# Nanobody variants against an ABM domain-containing protein

A glutamine on a helix gave this site on the target, an ABM domain-containing protein, its most distinctive feature: an amide able to both donate and accept hydrogen bonds, lying beside a stretch of nonpolar side chains. All structures and outcomes here came from a structure prediction model rather than from measurement, and real binding may differ.

Target sequence: MTVPVVAIFVSKPGKEETLEQLFRGVIEKTHAEEGCIIYQLNRDSENPRRFVWTEEWESRDLLQKHLQSAHIIHLFSELPKYIETSDVMVLDKLAGGQAK

Starting nanobody: EVQLLESGGGEVQPGGSLRLSCAASGFTFSKHLMSWYRQAPGKQREWVSTINSGGGTLYAESVKGRFTISRDNAKNTLYLQMSSLRAEDTAVYYCATFPSVDEGVSGAPYFYWGQGTLVTVKP

The predicted pose of the binder on its target:
Amino acid sequence: MTVPVVAIFVSKPGKEETLEQLFRGVIEKTHAEEGCIIYQLNRDSENPRRFVWTEEWESRDLLQKHLQSAHIIHLFSELPKYIETSDVMVLDKLAGGQAK
Amino acid sequence: EVQLLESGGGEVQPGGSLRLSCAASGFTFSKHLMSWYRQAPGKQREWVSTINSGGGTLYAESVKGRFTISRDNAKNTLYLQMSSLRAEDTAVYYCATFPSVDEGVSGAPYFYWGQGTLVTVKP
Repeated sequence: MTVPVVAIFVSKPGKEETLEQLFRGVIEKTHAEEGCIIYQLNRDSENPRRFVWTEEWESRDLLQKHLQSAHIIHLFSELPKYIETSDVMVLDKLAGGQAK
Repeated sequence: EVQLLESGGGEVQPGGSLRLSCAASGFTFSKHLMSWYRQAPGKQREWVSTINSGGGTLYAESVKGRFTISRDNAKNTLYLQMSSLRAEDTAVYYCATFPSVDEGVSGAPYFYWGQGTLVTVKP
């Protein structure tokens, strides 16, 4: 069963643009990883400092491999400079999915 | 409770060597990536090196070829071997970890920090 993830990062004031560029920098490599089904960067339309990743992975093992990859390690090494808060939710699917 | 205790700091001459240690407890050490950061007076904390659970390593450009990160999963200990030390390496060095997938965290717990160990490279 595939694994949905929601990851929320709120930037420090004035660091929104830099944080977005750091996040954008990992997308292409992440899409190329084994097990990556969805990897989407979003921003709260009412709070420009709140970024939300919506993700789907083939398994927890492949998600763990992703979180320990070189490009994610580099991203996370920079995050303390730019984020105020973070929250990562690894989820269980209940119902729904792709329309039609 | 996650605990990270750094040791091995001290004064050293330029070109000298030091080995830092970080004793870890309160989590499954072998499942976690481990990192070193440093903070010079008046500057922001900067990343130095990371070792993942499988032993893969990454280094900041400023320390490549001079510093070696390693881990001993049996002793729950992270190491940083520093050589060819320069004045700009003077800083408080911090051990840090990022939780595993199964531990889910919010806010600051993404990085657990030790109290730091001071490295001074004399002029």

Numbering is sequential along each chain and follows no antibody scheme. In the starting model, that glutamine, target Gln68, met binder Lys31 and Leu33 of CDR1 and Asn52 and Ser53 of CDR2. Binder Thr50 and Leu58 rested on target Ile73, while framework aromatics covered target Ser77 and Pro80. CDR3 reached across the target's helices to its strand residues Val88 and Val90. Each trial was made from the running best and compared with it.

## Trial 1: S53K

S53K in CDR2 was predicted to weaken binding. Serine had hydrogen-bonded to target Gln68 through both backbone and hydroxyl. The lysine variant could not be placed reliably, so loss of the hydroxyl bond was only a possible cause.

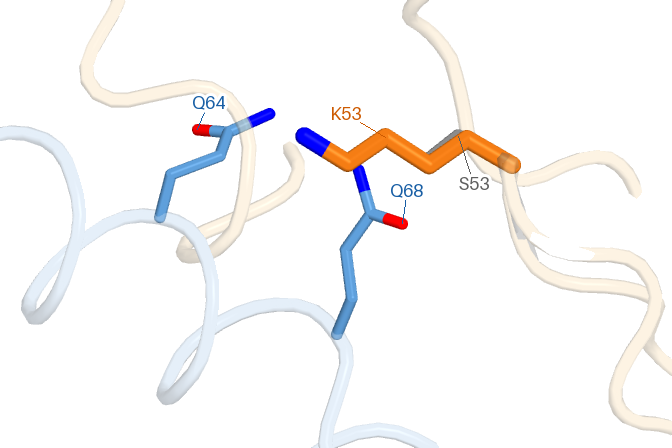
S53K laid onto the earlier design's pose, with the old side chain in gray, the new one in orange and target Gln64 and Gln68 in blue. Each close-up shows one of several predicted models, with close polar atoms joined by dashes; the text follows the consensus of the predictions, so the two can differ.

## Trial 2: N52T

With N52T in CDR2, computed binding went up. Asparagine had rested against target Gln68, whereas threonine only grazed Gln68 and Ile73. The contacts did not explain the gain, though a compact, branched residue may have suited the loop's shape. This variant became the running best.

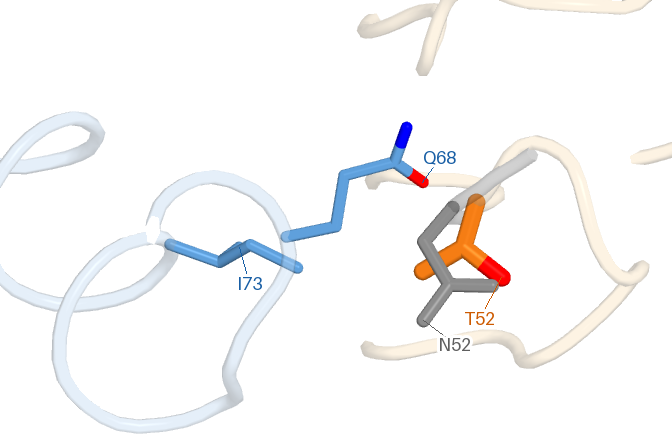
N52T beside target Gln68 and Ile73.

## Trial 3: S53H + Y110W

S53H + Y110W, in CDR2 and CDR3, was expected to hurt. Histidine still hydrogen-bonded to target Gln68 but lacked serine's backbone bond. Tryptophan kept tyrosine's contact with target Phe76 and lost the one with Val88. Either loss could have mattered, and neither replacement was kept.

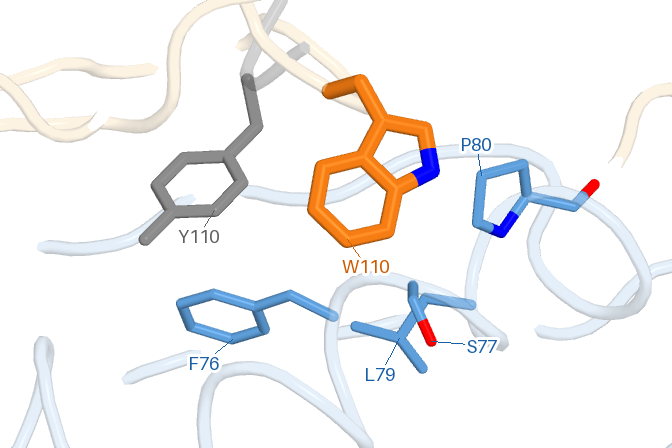
Y110W near target Phe76, Ser77, Leu79 and Pro80, with the old binder laid onto the new pose.

## Trial 4: T50A

The CDR2 replacement T50A was inferior by the score. Threonine had sat against target Ile73, which alanine hardly reached. Binder Trp47 picked up contact with Ile73, but apparently did not make up for the shorter side chain.

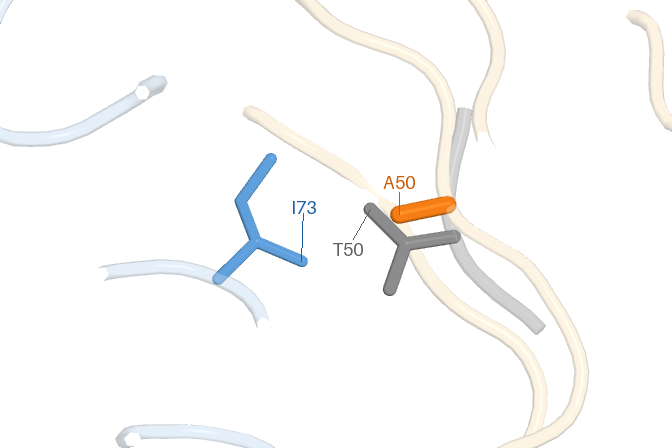
T50A opposite target Ile73.

## Trial 5: F98I + Y110F

Together, the CDR3 replacements F98I + Y110F were predicted to strengthen binding. Their partners stayed the same: target Phe76 for position 98, and target Phe76 and Val88 for position 110. Isoleucine may have fitted better, or shedding a hydroxyl may have suited the nonpolar surface, but the trial did not separate these effects. Both were carried forward.

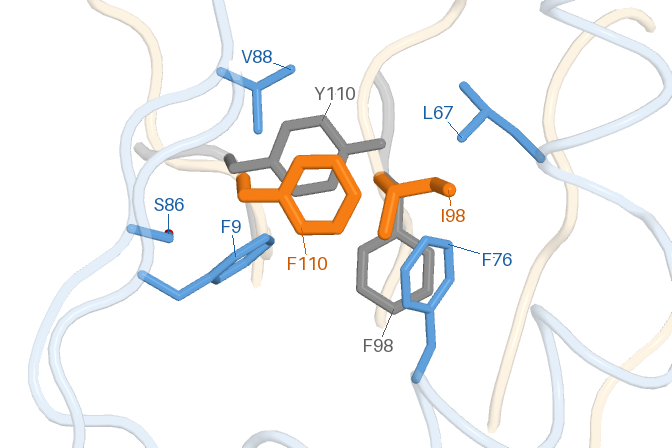
F98I + Y110F among target Phe9, Leu67, Phe76, Ser86 and Val88.

## Trial 6: S53G + V101Y

Computed binding went down sharply with S53G + V101Y. Glycine in CDR2 retained only the backbone bond to target Gln68. In CDR3, tyrosine reached target Leu67, Val88 and Val90, but gave up valine's packing against Arg60 and Gln64 and its backbone bond to Gln64. New contacts elsewhere, including hydrogen bonds to the backbone of target Lys81 and Val88, did not compensate. Neither replacement could be blamed alone.

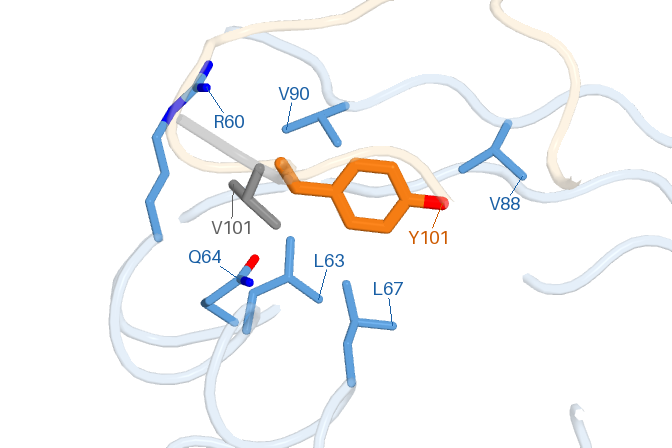
V101Y among target Arg60, Leu63, Gln64, Leu67, Val88 and Val90.

## Trial 7: F111E

F111E in CDR3 was expected to hurt badly. The phenylalanine ring had covered target Phe76, Leu79 and Pro80, while glutamate found no lasting partner. Binder Trp113 also came away from target Pro80. A carboxylate was probably a poor match for this hydrophobic patch, where it would have to shed water with no opposite charge to meet.

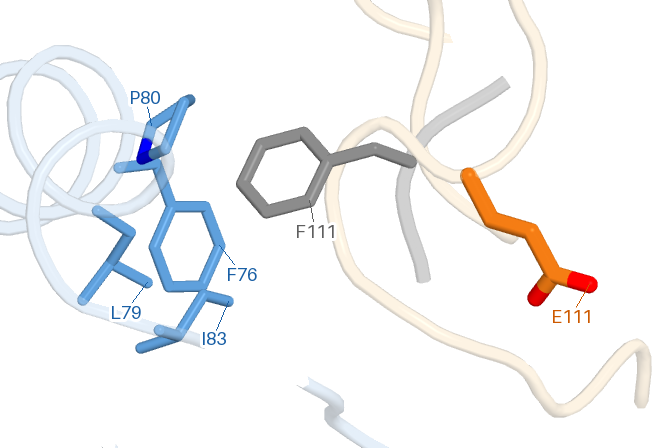
F111E facing target Phe76, Leu79, Pro80 and Ile83.

## Trial 8: S53Y + G107Y

By the score, S53Y + G107Y was inferior to the running best. Binder Tyr53 traded serine's side-chain bond to target Gln68 for packing against Gln64 and Gln68. In CDR3, where glycine had brushed target Asp87, Tyr107 bonded backbone to backbone with target Val88. Binder Phe110 gained a backbone bond to target Ser86, and Val101 stopped packing against target Arg60. The missing serine bond was one plausible cause among these mixed changes.

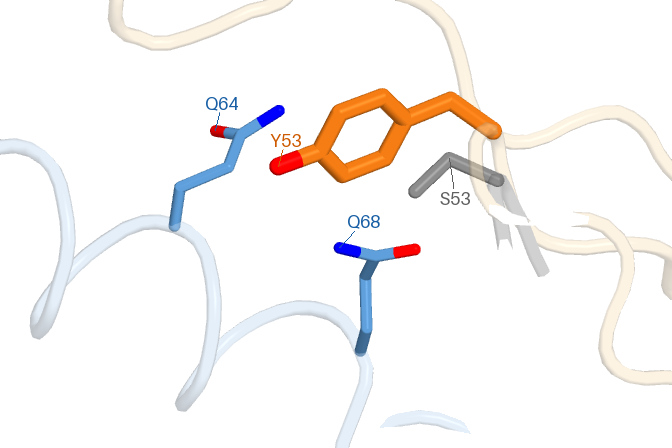
S53Y beside target Gln64 and Gln68.

## Trial 9: S53R

S53R was predicted to weaken binding greatly. Arginine kept the backbone bond to target Gln68, lay along Gln64 and Gln68, and hydrogen-bonded to Gln64. However, serine's hydroxyl bond disappeared, as did the backbone bond from binder Lys31 to target Gln64. A long side chain seemed to disturb a close polar fit even while making contacts of its own.

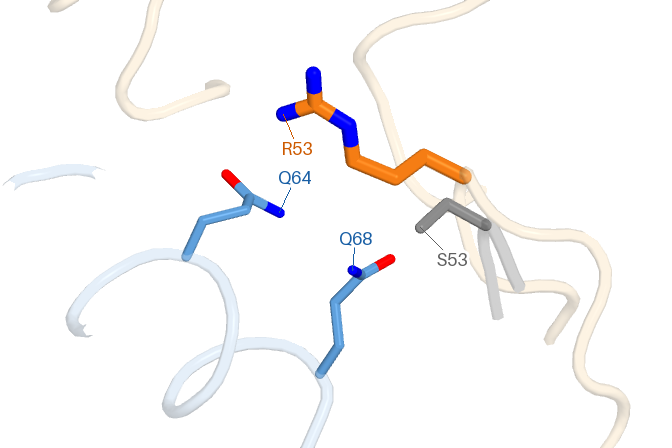
S53R with target Gln64 and Gln68.

## Trial 10: T52Y

T52Y sent computed binding far down. In the running best, this CDR2 threonine lay against target Gln68, but the tyrosine variant gave no trustworthy pose. The ring may have been too large for the position, although there were no dependable contacts to confirm it.

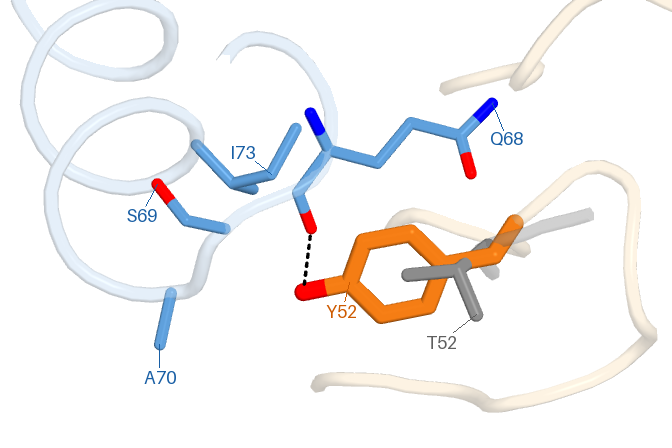
T52Y near target Gln68, Ser69, Ala70 and Ile73.

## Trial 11: G104I

G104I in CDR3 was expected to help greatly. Glycine had made no consistent contact, whereas isoleucine settled onto target Val88 and Val90. Nearby, binder Asp102 formed a salt bridge with target Arg60 as Val101 lost its backbone bond to that arginine. Binder Ser106 also hydrogen-bonded to target Asp87 and leaned on Met89. Covering the valines with a branched nonpolar side chain probably anchored the loop along the strand. This variant became the running best.

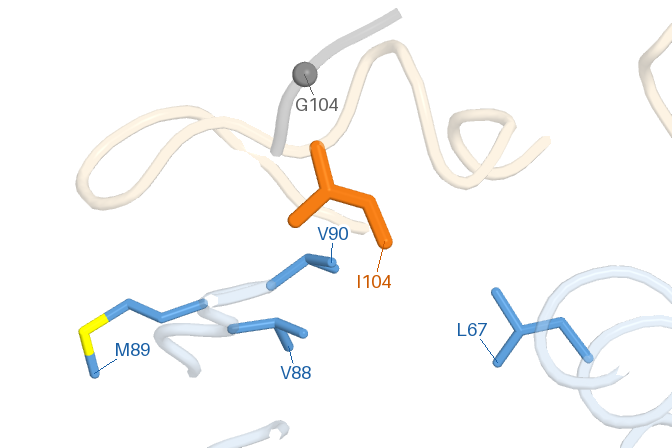
G104I facing target Leu67, Val88, Met89 and Val90.

## Trial 12: L33F

The CDR1 replacement L33F was far inferior by the score. Leucine had spanned target Gln68 and Ile73, while phenylalanine lay against Ile73 and Phe76 instead. Binder Thr52 and Leu58 lost their respective contacts with target Gln68 and Ala70, suggesting that the rigid ring displaced the neighbouring CDR2.

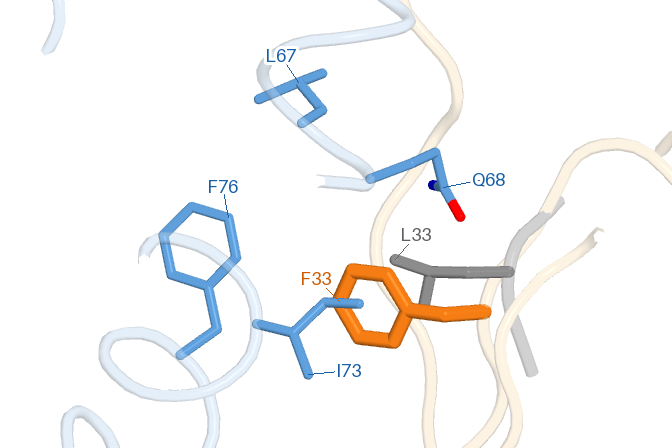
L33F among target Leu67, Gln68, Ile73 and Phe76.

## Trial 13: L33M

L33M left computed binding essentially unchanged. Methionine preserved leucine's contacts with target Gln68 and Ile73 and extended to Phe76, while binder Trp47 gained contact with target Ile73. A flexible nonpolar chain appeared to be an adequate substitute, but the added contacts brought no clear benefit. The running best kept Leu33.

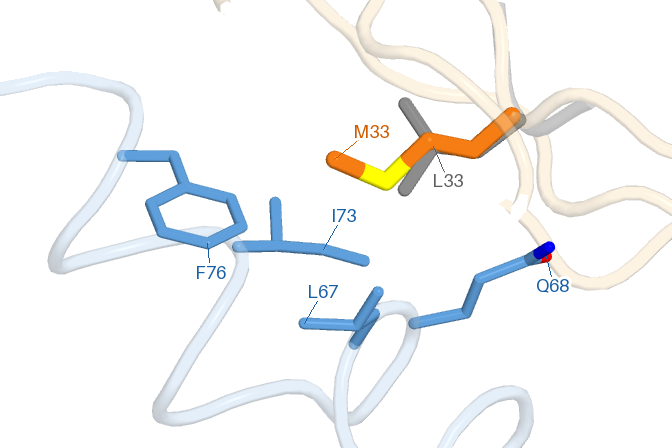
L33M with target Leu67, Gln68, Ile73 and Phe76.

## Trial 14: L33H

L33H was predicted to weaken binding severely. Histidine touched target Gln68 and Ile73 as leucine had, yet its neighbours suffered. Binder Lys31 lost its backbone bond to target Gln64, and target Gln68 lost both the packing of binder Thr52 and the backbone bond from Ser53. As with phenylalanine, a ring here seemed to unsettle the surrounding fit.

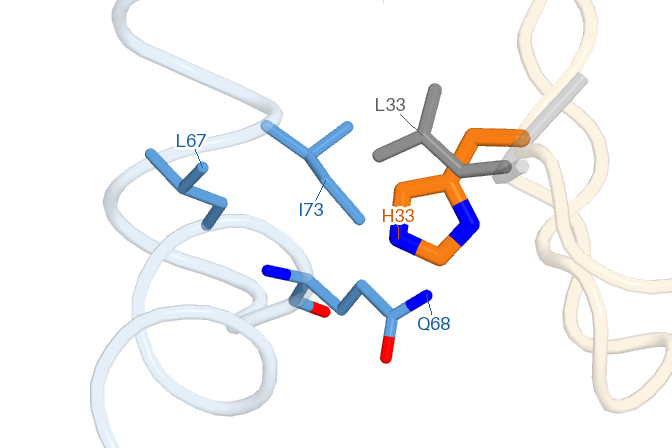
L33H beside target Leu67, Gln68 and Ile73.

## Trial 15: I104P + S106G

With I104P + S106G in CDR3, computed binding went down steeply. Proline did not hold target Val88 and Val90 as isoleucine had. Glycine lost serine's bond to target Asp87 and only skimmed Val88 and Met89. Among other shifts, the salt bridge from binder Asp102 to target Arg60 vanished. Much of the arrangement seen with G104I was undone, though each replacement's share remained unknown.

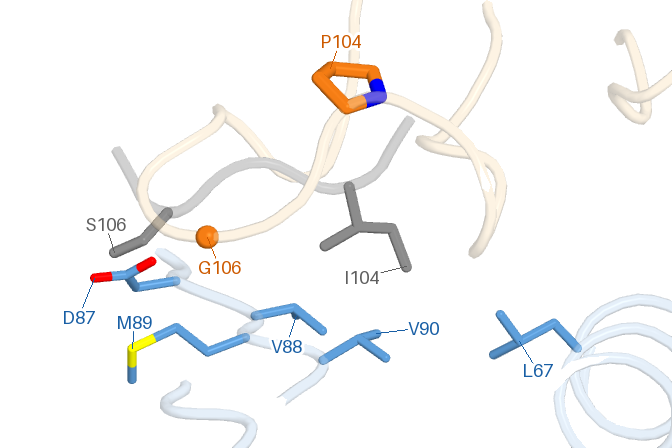
I104P + S106G near target Leu67, Asp87, Val88, Met89 and Val90.

## Trial 16: T50F

In CDR2, T50F was expected to hurt. Phenylalanine reached beyond threonine's partner, target Ile73, to Phe76 and Ser77. Binder Tyr37 shifted from target Ser77 to Pro80, and binder Leu58 left target Ala70. Since alanine had also fared worse, the position seemed to suit an intermediate size.

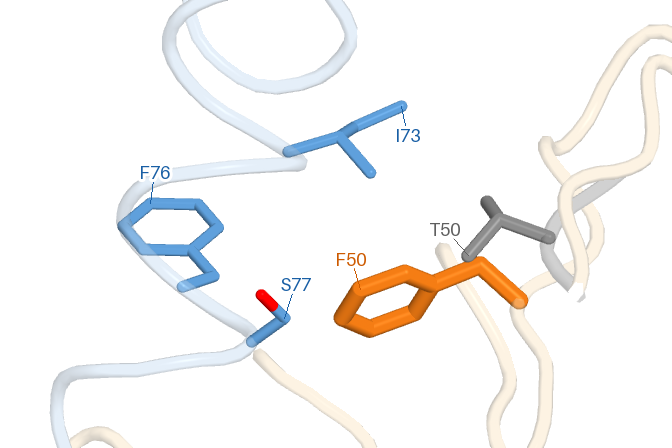
T50F opposite target Ile73, Phe76 and Ser77.

## Trial 17: L33T + G107Y

L33T + G107Y came out inferior by the score. In CDR1, threonine exchanged leucine's packing against target Gln68 and Ile73 for a hydrogen bond to Gln68. In CDR3, tyrosine kept glycine's backbone bond to target Asp87 and added no contact. Bonds from binder Lys31 to target Gln68 and from binder Ser106 to target Asp87 were lost, so the cost could have arisen in either loop.

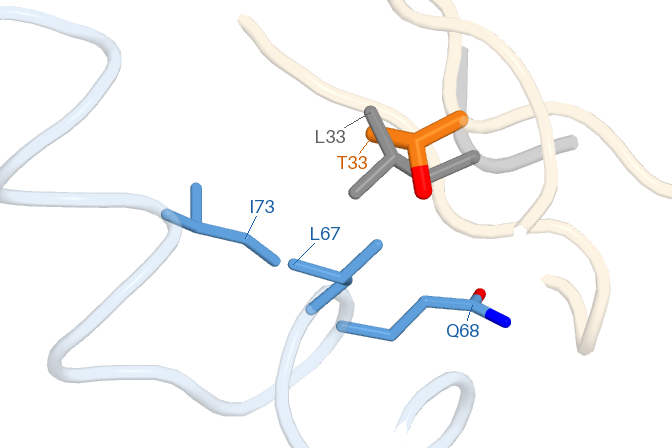
L33T near target Leu67, Gln68 and Ile73.

## Trial 18: V101K

V101K in CDR3 was predicted to weaken binding by a wide margin. Valine had nestled among target Arg60, Leu63, Gln64 and Val90, with a backbone bond to Gln64. Lysine retained only the Arg60 and Val90 contacts. Its length probably fitted this partly nonpolar spot poorly, and its positive charge beside the arginine may have added to the cost.

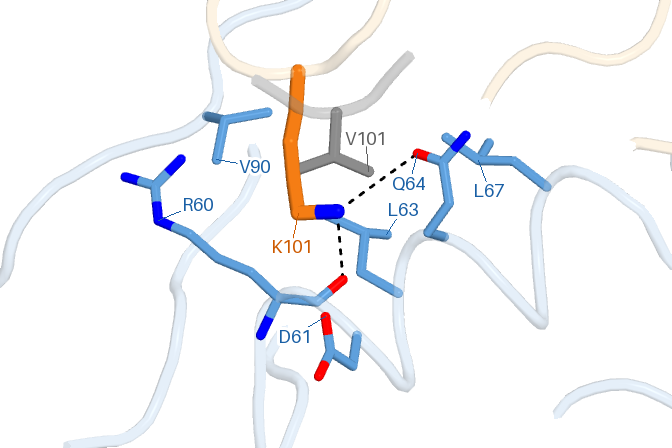
V101K among target Arg60, Asp61, Leu63, Gln64, Leu67 and Val90.

## The final design: N52T + F98I + G104I + Y110F

The overall best was the design from trial 11, which carried N52T + F98I + G104I + Y110F. It was predicted to bind far more strongly than the start, and its interface was modelled with confidence.

Final nanobody: EVQLLESGGGEVQPGGSLRLSCAASGFTFSKHLMSWYRQAPGKQREWVSTITSGGGTLYAESVKGRFTISRDNAKNTLYLQMSSLRAEDTAVYYCATIPSVDEIVSGAPFFYWGQGTLVTVKP

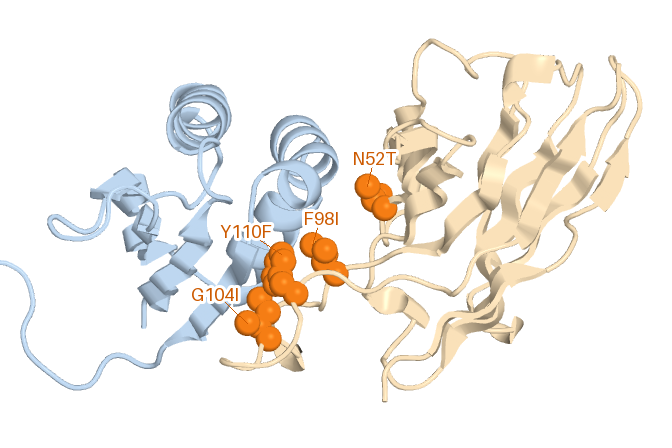
The whole final complex, with the target in pale blue, the binder in pale orange and the side chains that differ from the start as orange spheres.

## What this target wants from a binder

Around target Gln68, the predictions favored a close fit: serine at binder position 53 for hydrogen bonding, compact threonine at 52, and leucine or methionine at 33 to bridge to target Ile73. Mid-sized threonine at binder position 50 also suited that isoleucine.

In CDR3, they favored nonpolar side chains. Binder Val101 fitted between helix and strand, Ile104 covered target Val88 and Val90, and binder Phe111 lay over target Phe76, Leu79, Pro80 and Ile83. Binder Ile98 and Phe110, favored as a pair, both met target Phe76. Polar support came from binder Asp102 at target Arg60 and binder Ser106 at target Asp87, though neither was tested alone.

The predictions argued against rings at binder positions 33, 50 and 52, alanine at 50, long basic residues at 53, lysine at 101 and glutamate at 111. Added bulk was expected to help where it covered an available nonpolar surface, but generally to hurt where the binder already fitted closely.